The problem at this site is mixed chemistry. The target, a YbaB/EbfC family DNA-binding protein from a bacterium, presents leucine, isoleucine, alanine and methionine side chains scattered among lysines, an arginine and glutamates. A binder has to cover the greasy surface and still answer the charges around it. Both the structures and the binding changes I describe are a computational model's predictions; none of them was observed in an experiment.

The target sequence: MELRKEAKNIQAKLKKIHIEASDDNNNVKITMDAEQKVLKVEILQEVAKEQMESALVDAMNKAIKKSQEIAAENMKGILGDLSAGM

The starting minibinder, 76 residues long: SLSIANMSKAQLKKELGKLAEQLKERLEEAKEEGADEDEIEVLEFLYRQSRFALEQNADEEILRIIAEFVKAFLAQ

Co-folded model of the target and the binder:
């Protein structure tokens, strides 16, 4: 199996996957693709500056974590196929 | 060295860092040799995912999967 082709296929798939994450208090929502490109930021509630800054950090970190999980999941699937196709 | 399956998180971060450097070296060589666009894009993609996971201190299982994938990729 040529991993260059599989990696290219994963990259293309990740660009099409959109992730949404919000902070715990639902003040902001981040939309990001699974290659960690931020696509949209939505302010859901107007809160004090310090609350908004904390909300953005929370939402961004959640989106980033989800993106890493999706990327790893796709790579794990290919690694599993290599083991099974031996 | 240890197999990736048996590494601690600290060992995984060191190993993935080493693999990322190998990806960067191969990427630079590919650019100098005029490799095709797909090869360059794949090397850049794998390098970015490796560095991003390290810089964001990803969970141990994520680090392990990325390291295994990159190591297999480089072995071809």
């Amino acid at each position: 199996m040529e991993l260059r082709k599989e990696a290219k296929n994963i990259q293309a798939k990740l660009k099409k996957i959109h992730i949404e994450a919000s902070d715990d208090n639902n003040n902001v929502k981040i939309t990001m693709d699974a290659e960690q490109k931020v696509l949209k930021v939505e302010i859901l509630q107007e809160v004090a500056k310090e609350q908004m800054e904390s909300a953005l950090v929370d939402a961004m970190n959640k989106a980033i974590k989800k993106s890493q999980e999706i990327a790893a999941e796709n790579m794990k699937g290919i690694l599993g196929d290599l083991s099974a196709g031996m | 060295s240890l197999s990736i399956a048996n590494m601690s998180k600290a060992q995984l971060k060191k190993e993935l860092g080493k693999l990322a450097e190998q990806l960067k070296e191969r990427l630079e060589e590919a650019k100098e040799e005029g490799a095709d666009e797909d090869e360059i894009e794949v090397l850049e993609f794998l390098y970015r995912q490796s560095r991003f996971a390290l810089e964001q201190n990803a969970d141990e299982e994520i680090l392990r999967i990325i390291a295994e994938f990159v190591k297999a990729f480089l072995a071809q």

In the starting model, binder helices 2 and 3 made most of the interface. Phe45, Phe52 and Phe69 packed on the target, while Glu39, Glu41 and Arg48 formed salt bridges with target Arg4, Lys8 and Glu35. Each trial modified the best design so far, which I'll call the parent.

## Trial 1

Quick pass on p.Phe69Ile with p.Phe73Ala, both in helix 3: the pair was predicted to hurt binding. Phe69 had packed on target Leu3, Ala7, Ile10, Met75, Ile78 and Leu79, and isoleucine kept only the last three. Ala73 still packed on Leu3 but lost Arg4. The smaller side chains probably covered less surface, though the two swaps can't be separated. The parent stayed.

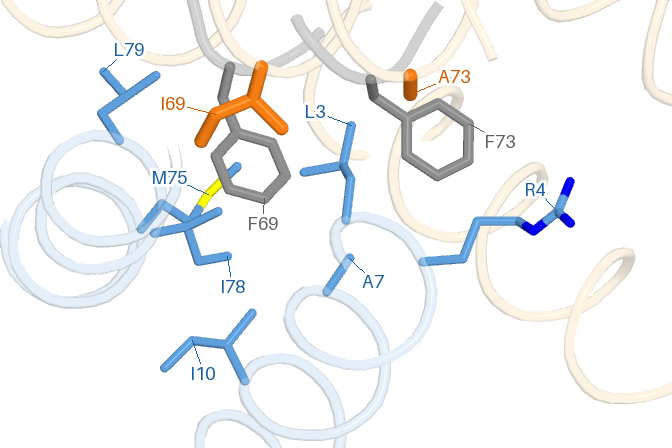
Close-up of p.Phe69Ile and p.Phe73Ala, with the old side chains gray, the new ones orange, and target residues including Leu3, Arg4, Ile10 and Met75 blue. Throughout, dashed lines are the polar contacts of just the one model drawn; the text counts only contacts that most of the models share.

## Trial 2

Carrying p.Glu41Gln, p.Arg48Lys and p.Phe52Pro, all in helix 2, the binder formed a modelled interaction about as strong as the parent's. Gln41 replaced a salt bridge to target Lys8 with a hydrogen bond. Lys48 lost the salt bridge to Glu35. Pro52 lost its packing on Gln36, Ile64 and Gln68, although its backbone hydrogen-bonded to Gln68. The contacts don't explain why those losses cost so little. The parent was kept.

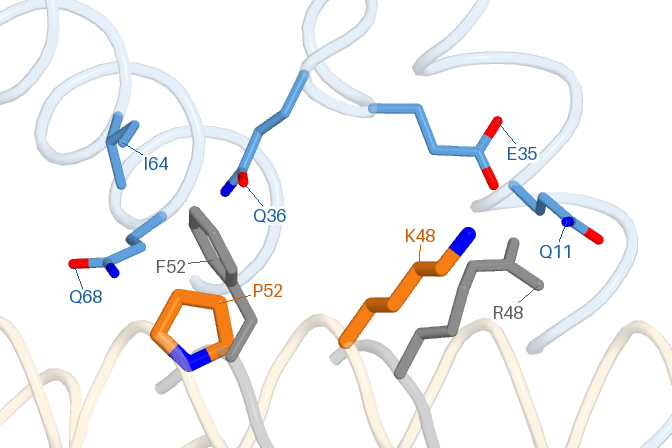
Close-up of p.Phe52Pro and p.Arg48Lys beside target Glu35, Gln36, Ile64 and Gln68.

## Trial 3

The affinity conferred by p.Glu41Lys in helix 2, with p.Ile62Glu and p.Phe73Tyr in helix 3, was predicted to trail the parent's. Lys41 lost the salt bridge to target Lys8, leaving a backbone hydrogen bond to Gln11. Glu62 still packed on Ala72 but no longer on Glu69. Tyr73 actually gained contacts, packing on Ala7 and hydrogen-bonding to Arg4. A likely cost was like charge, with a new lysine near Lys8 and a new glutamate near Glu69. The parent stayed.

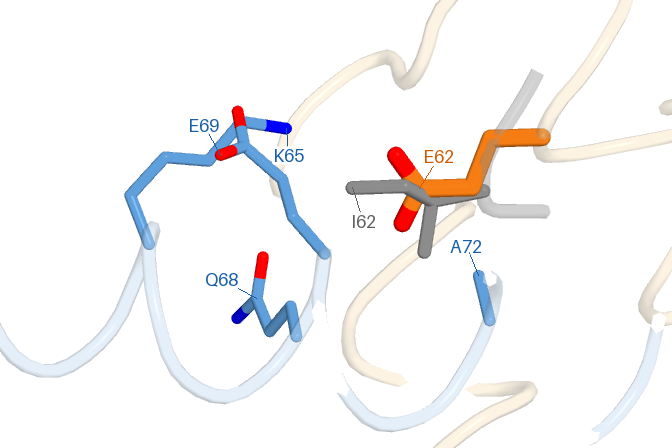
Close-up of p.Ile62Glu beside target Lys65, Gln68, Glu69 and Ala72.

## Trial 4

Predicted binding dropped sharply given p.Val42Lys in helix 2 with p.Ile62Ser and p.Phe69Gly in helix 3. The model could no longer place the complex with confidence, so there are no new contacts to read. In the parent, Val42 had packed on target Arg4, Ala7 and Lys8, Ile62 on Glu69 and Ala72, and Phe69 across its broad patch. Losing three nonpolar side chains at once may well have been too much, but no one swap can be blamed. The parent stayed.

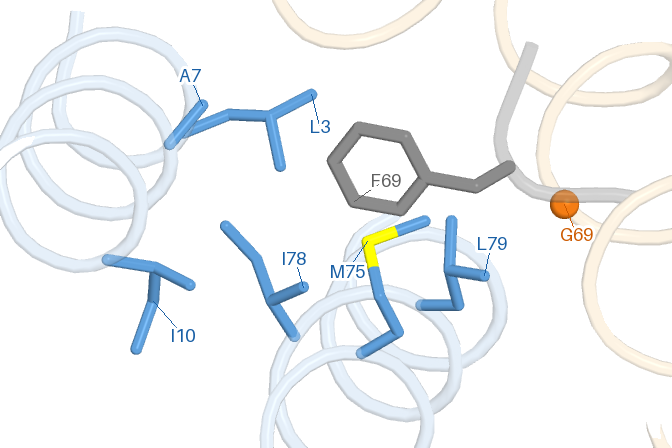
Close-up of p.Phe69Gly beside target Leu3, Ala7, Ile10, Met75, Ile78 and Leu79.

## Trial 5

Quick pass on p.Glu39His in helix 2 with p.Ile62Val and p.Phe73Leu in helix 3: together they were predicted to help binding. His39 exchanged a salt bridge with target Arg4 for a hydrogen bond and kept packing on it. Val62 held Ala72 but lost Glu69; Leu73 held Leu3 but lost Arg4. Elsewhere, the backbone of binder Phe52 gained a hydrogen bond to target Gln68. On balance these contacts don't account for the gain. This design became the new parent.

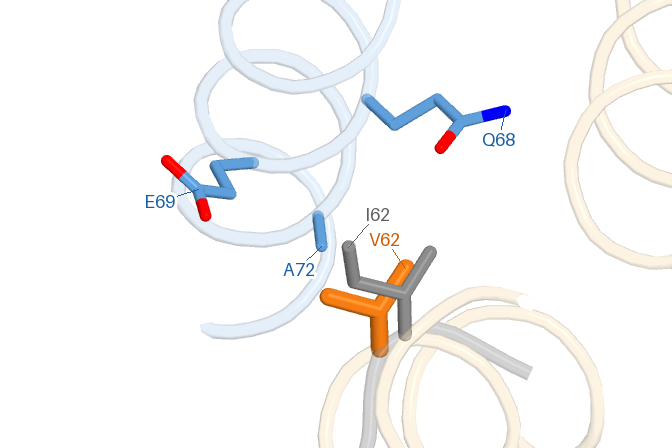
Close-up of p.Ile62Val beside target Gln68, Glu69 and Ala72.

## Trial 6

Carrying p.Glu21Asp in helix 1 with p.Ile65Thr and p.Leu73Phe in helix 3, the binder was predicted to match the parent. Position 21 had no steady contact before or after. Thr65 packed on the same target residues as isoleucine had, Ala72, Met75 and Lys76, perhaps because threonine keeps a methyl group. Phe73 packed on Arg4 as well as Leu3, while binder Glu61 lost its salt bridge to target Lys76. The parent was kept.

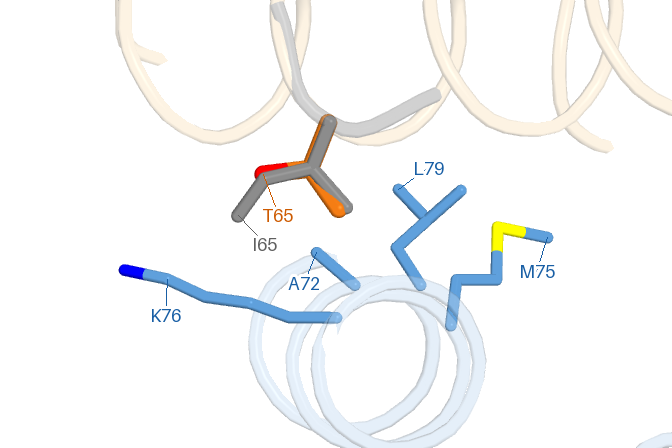
Close-up of p.Ile65Thr beside target Ala72, Met75, Lys76 and Leu79.

## Trial 7

The affinity conferred by p.Phe45Tyr in helix 2, with p.Asp59Gln and p.Gln76Phe in loops, was predicted to trail the parent's by a wide margin. Tyr45 hydrogen-bonded to the backbone of target Ala34 but lost packing on Ile10, Gln11 and Met75. Gln59 removed a negative charge near Glu69. Phe76 packed on Met1 and Glu2, giving up side-chain hydrogen bonds to the backbone of Met1 and Leu3. The whole pose shifted, so the blame can't be assigned. The parent stayed.

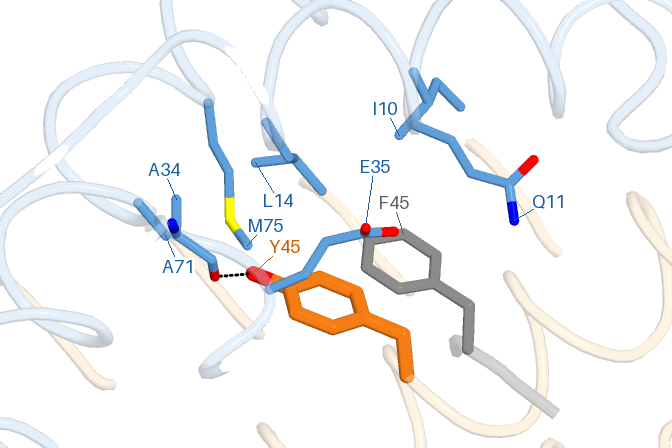
Close-up of p.Phe45Tyr beside target Ile10, Gln11, Leu14, Ala34, Glu35 and Met75.

## Trial 8

Predicted binding dropped sharply given p.Phe45Asn and p.Leu46Phe in helix 2 with p.Ala72Val in helix 3. Asn45 packed on target Gln11 and hydrogen-bonded to Glu35, but lost Ile10, Leu14 and Met75. The other two gained packing: Phe46 on Ala7 and Met75, and the binder's Val72 on Leu3. A small polar asparagine was probably a poor stand-in for an aromatic ring on nonpolar surface. The parent stayed.

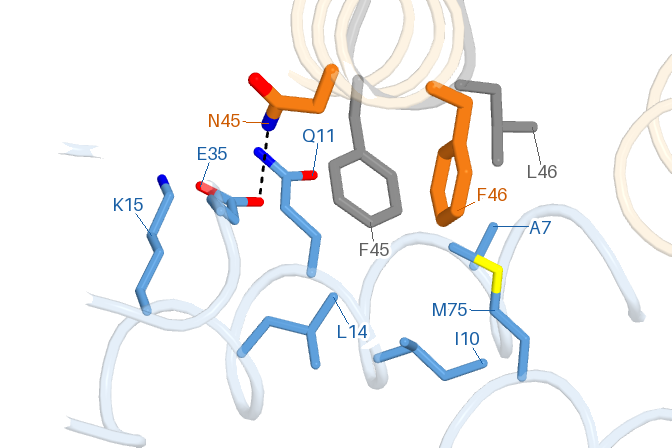
Close-up of p.Phe45Asn and p.Leu46Phe beside target Ala7, Ile10, Gln11, Leu14, Glu35 and Met75.

## Trial 9

Quick pass on p.Arg48Tyr in helix 2 with p.Phe69Leu in helix 3: the pair was predicted to hurt binding badly. Tyr48 gave up the salt bridge to target Glu35 for a hydrogen bond to Gln36. Leu69 kept Leu3, Met75, Ile78 and Leu79 but lost Ala7 and Ile10. Missing charge pairing and thinner nonpolar cover may both have contributed. The parent stayed.

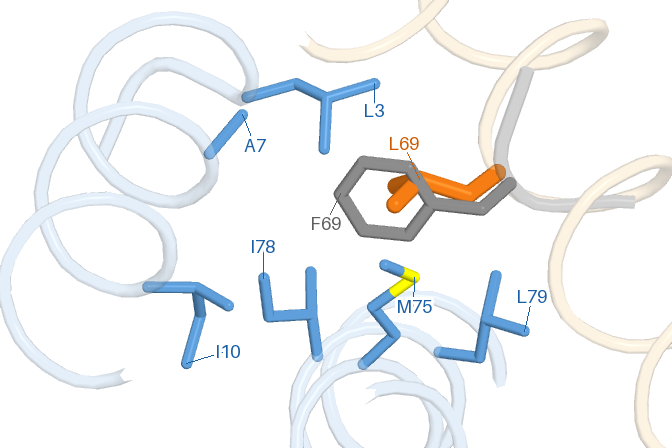
Close-up of p.Phe69Leu beside target Leu3, Ala7, Ile10, Met75, Ile78 and Leu79.

## Trial 10

Carrying p.Glu44Arg and p.Phe52Leu, both in helix 2, the binder formed an interaction predicted to be stronger than the parent's. Position 44 made no steady contact either way. Leu52 kept its packing on target Gln36 and its backbone hydrogen bond to Gln68, and added packing on Ile64 and Gln68. Binder Arg48 also gained hydrogen bonds to Gln36 and the backbone of Glu35, though Glu41 lost its salt bridge to Lys8. Leucine's added packing plausibly helped, but a part for Arg44 can't be excluded. This became the new parent.

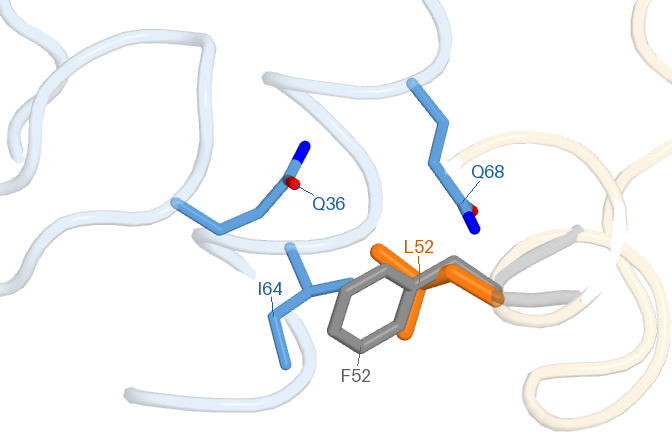
Close-up of p.Phe52Leu beside target Gln36, Ile64 and Gln68.

## Trial 11

The affinity conferred by p.Arg48His in helix 2 with p.Ala58Tyr in a loop was predicted to fall far short of the parent's. Arg48 had held target Glu35 by a salt bridge and a backbone hydrogen bond, and Gln36 by another hydrogen bond; His48 only grazed Glu35. Tyr58 gained packing on Gln68, while binder Leu52 lost Gln36 and Ile64. Histidine, often uncharged, was probably a weaker partner for glutamate. The parent stayed.

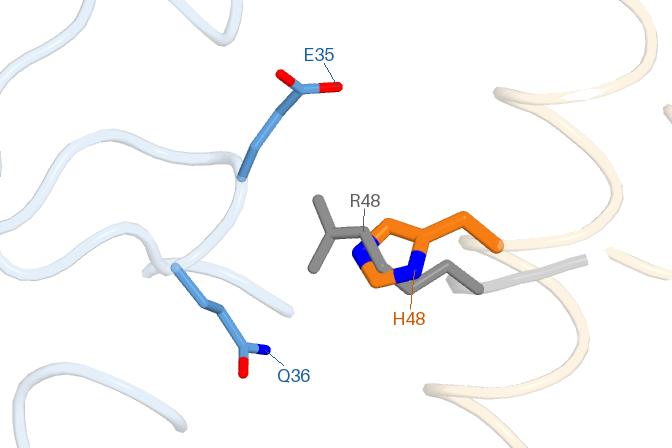
Close-up of p.Arg48His beside target Glu35 and Gln36.

## Trial 12

Predicted binding dropped sharply given p.Leu46Met and p.Ala53Arg in helix 2 with p.Glu61Phe in helix 3. All three gained packing, on target Met75, Gln68 and Glu69 respectively. Meanwhile binder Arg48 lost its salt bridge to Glu35 and its hydrogen bond to Gln36, and Phe45 lost Leu14. The larger side chains at 53 and 61 may have disturbed better contacts nearby. The parent stayed.

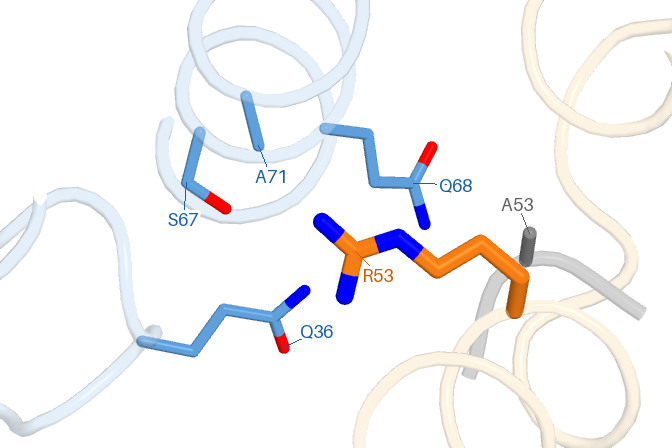
Close-up of p.Ala53Arg beside target Gln36, Ser67, Gln68 and Ala71.

## Trial 13

Quick pass on p.Arg48Ala in helix 2, p.Phe69Val in helix 3 and p.Gln76Met in the end loop: the trio was predicted to hurt binding badly. Ala48 reached nothing on the target. Val69 kept Met75, Ile78 and Leu79 but lost Leu3, Ala7 and Ile10. Met76 packed on Leu3 without the hydrogen bonds to the backbone of Met1 and Leu3. Each swap removed contacts, so the cost was probably shared. The parent stayed.

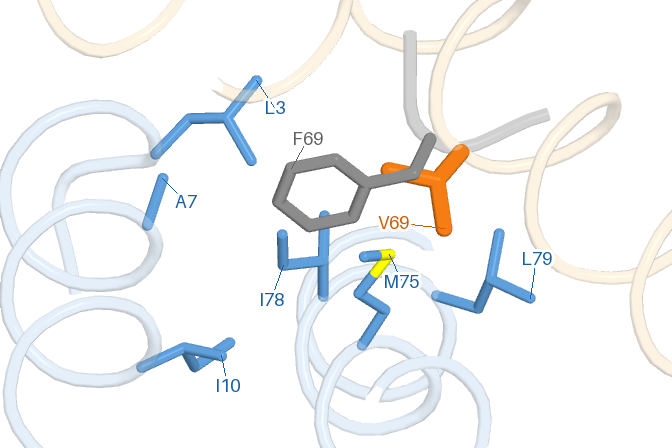
Close-up of p.Phe69Val beside target Leu3, Ala7, Ile10, Met75, Ile78 and Leu79.

## Trial 14

Carrying p.Val42Thr and p.Arg48Ala in helix 2 with p.Gln76Leu in the end loop, the binder formed an interaction predicted to be weaker than the parent's. Thr42 only brushed target Ala7, Lys8 and Gln11, where valine had packed on Arg4, Ala7 and Lys8. Ala48 again made no steady contact. Leu76 packed on Leu3 and Arg4 but lost the backbone hydrogen bonds, as a nonpolar side chain must. The parent stayed.

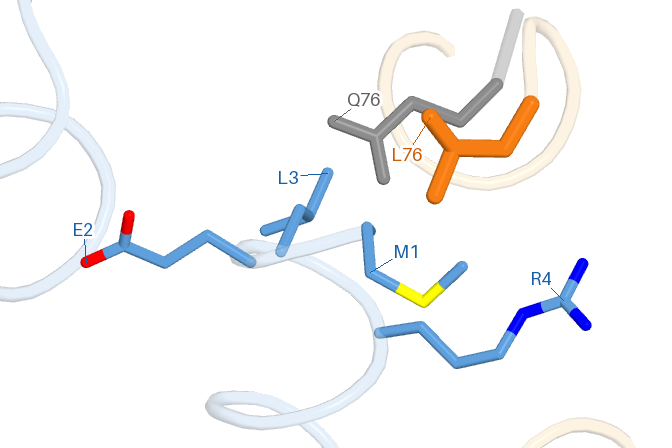
Close-up of p.Gln76Leu beside target Met1, Glu2, Leu3 and Arg4.

## Trial 15

The affinity conferred by p.Leu46Ile and p.Arg48Gly in helix 2 with p.Glu68Tyr in helix 3 was predicted to trail the parent's by a wide margin. Ile46 packed on target Ala7, and Tyr68 merely grazed Leu79, as glutamate had. Gly48 has no side chain with which to hold Glu35 and Gln36, which likely accounts for part of the loss. The parent stayed.

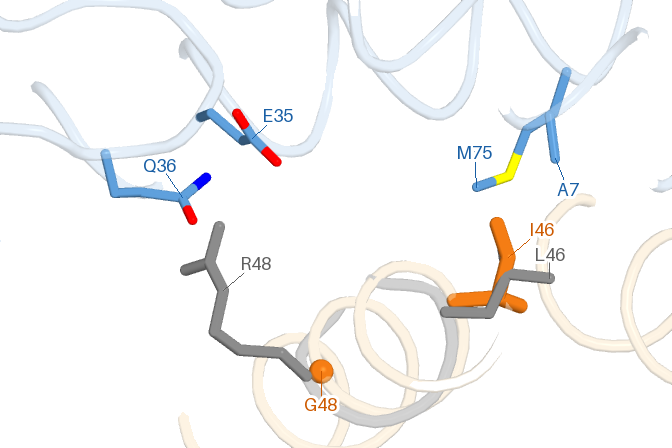
Close-up of p.Arg48Gly and p.Leu46Ile beside target Ala7, Glu35, Gln36 and Met75.

## Trial 16

Predicted binding dropped given p.Asp38Ser and p.Leu46Phe, both in helix 2. Asp38 had packed on target Lys8 and formed a salt bridge with it; Ser38 only touched it. Phe46 gained packing on Ala7 and Met75, but binder Arg48 lost its salt bridge to Glu35. Serine has no charge to offer a lysine, which may explain some of the drop. The parent stayed.

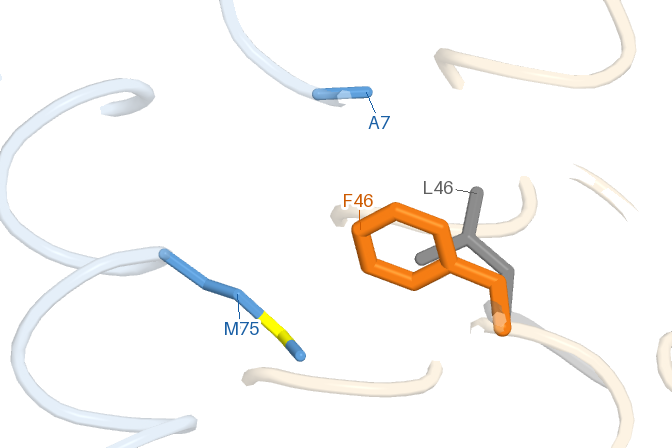
Close-up of p.Leu46Phe beside target Ala7 and Met75.

## Trial 17

Quick pass on p.Glu41His in helix 2, p.Asp59His in a loop and p.Phe69Tyr in helix 3: together they were predicted to hurt binding badly. His41 brushed target Gln11, just as glutamate had. His59 removed a like charge near Glu69. Tyr69 kept every contact of phenylalanine's except Ile10, and its polar hydroxyl may have suited this nonpolar patch poorly. Binder Arg48 also lost its salt bridge to Glu35. The parent stayed.

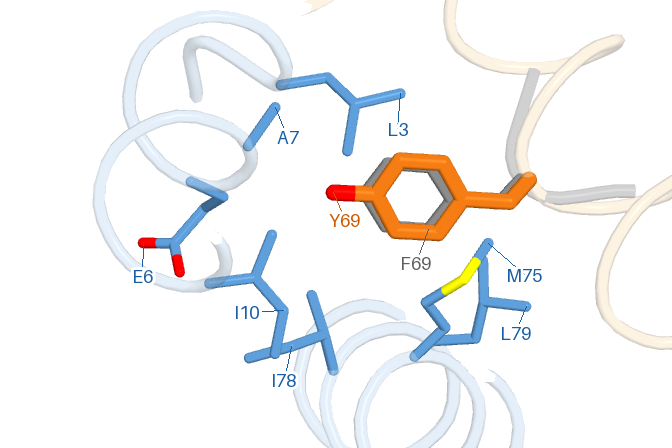
Close-up of p.Phe69Tyr beside target Leu3, Glu6, Ala7, Ile10, Met75, Ile78 and Leu79.

## The best design

The best design overall came from trial 10, and it was predicted to bind far better than the start. It carries p.Glu39His, p.Glu44Arg, p.Phe52Leu, p.Ile62Val and p.Phe73Leu.

Its sequence: SLSIANMSKAQLKKELGKLAEQLKERLEEAKEEGADEDHIEVLRFLYRQSRLALEQNADEEVLRIIAEFVKALLAQ

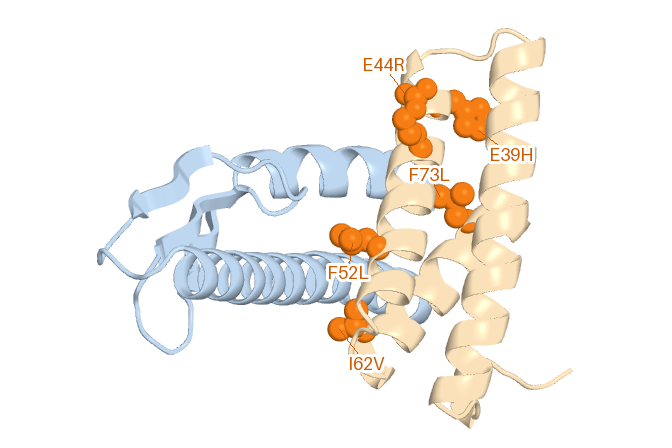
The whole final complex, with the target pale blue, the binder pale orange, and the side chains that differ from the start shown as orange spheres.

## What this target wants

The predictions favor a large aromatic at binder position 69, against target Leu3, Ala7, Ile10, Met75, Ile78 and Leu79. Isoleucine, glycine, leucine, valine and tyrosine all came out worse there, though always alongside other swaps. Position 45 also favored phenylalanine over tyrosine or asparagine.

Position 48 seems to want arginine facing Glu35 and Gln36. Tyrosine, histidine, alanine and glycine all appeared in weaker designs; lysine appeared in a neutral one, on the earlier parent. An acid at 38 suits Lys8, and glutamine at 76 suits the backbone of Met1 and Leu3.

Nonpolar side chains fit best at 42, 52 and 62: valine, leucine and valine in the final design. Position 65 looked more forgiving, since threonine was tolerated, and so did 73, where leucine and phenylalanine scored alike in company.

What to avoid, with the same caution about combined swaps, is a lysine near Arg4 and Lys8, a glutamate at 62 near Glu69, and shrinking or adding polarity to the aromatics at 45 and 69. Extra packing at 46 never came with a predicted gain, so more contact is not by itself a reason to make a swap.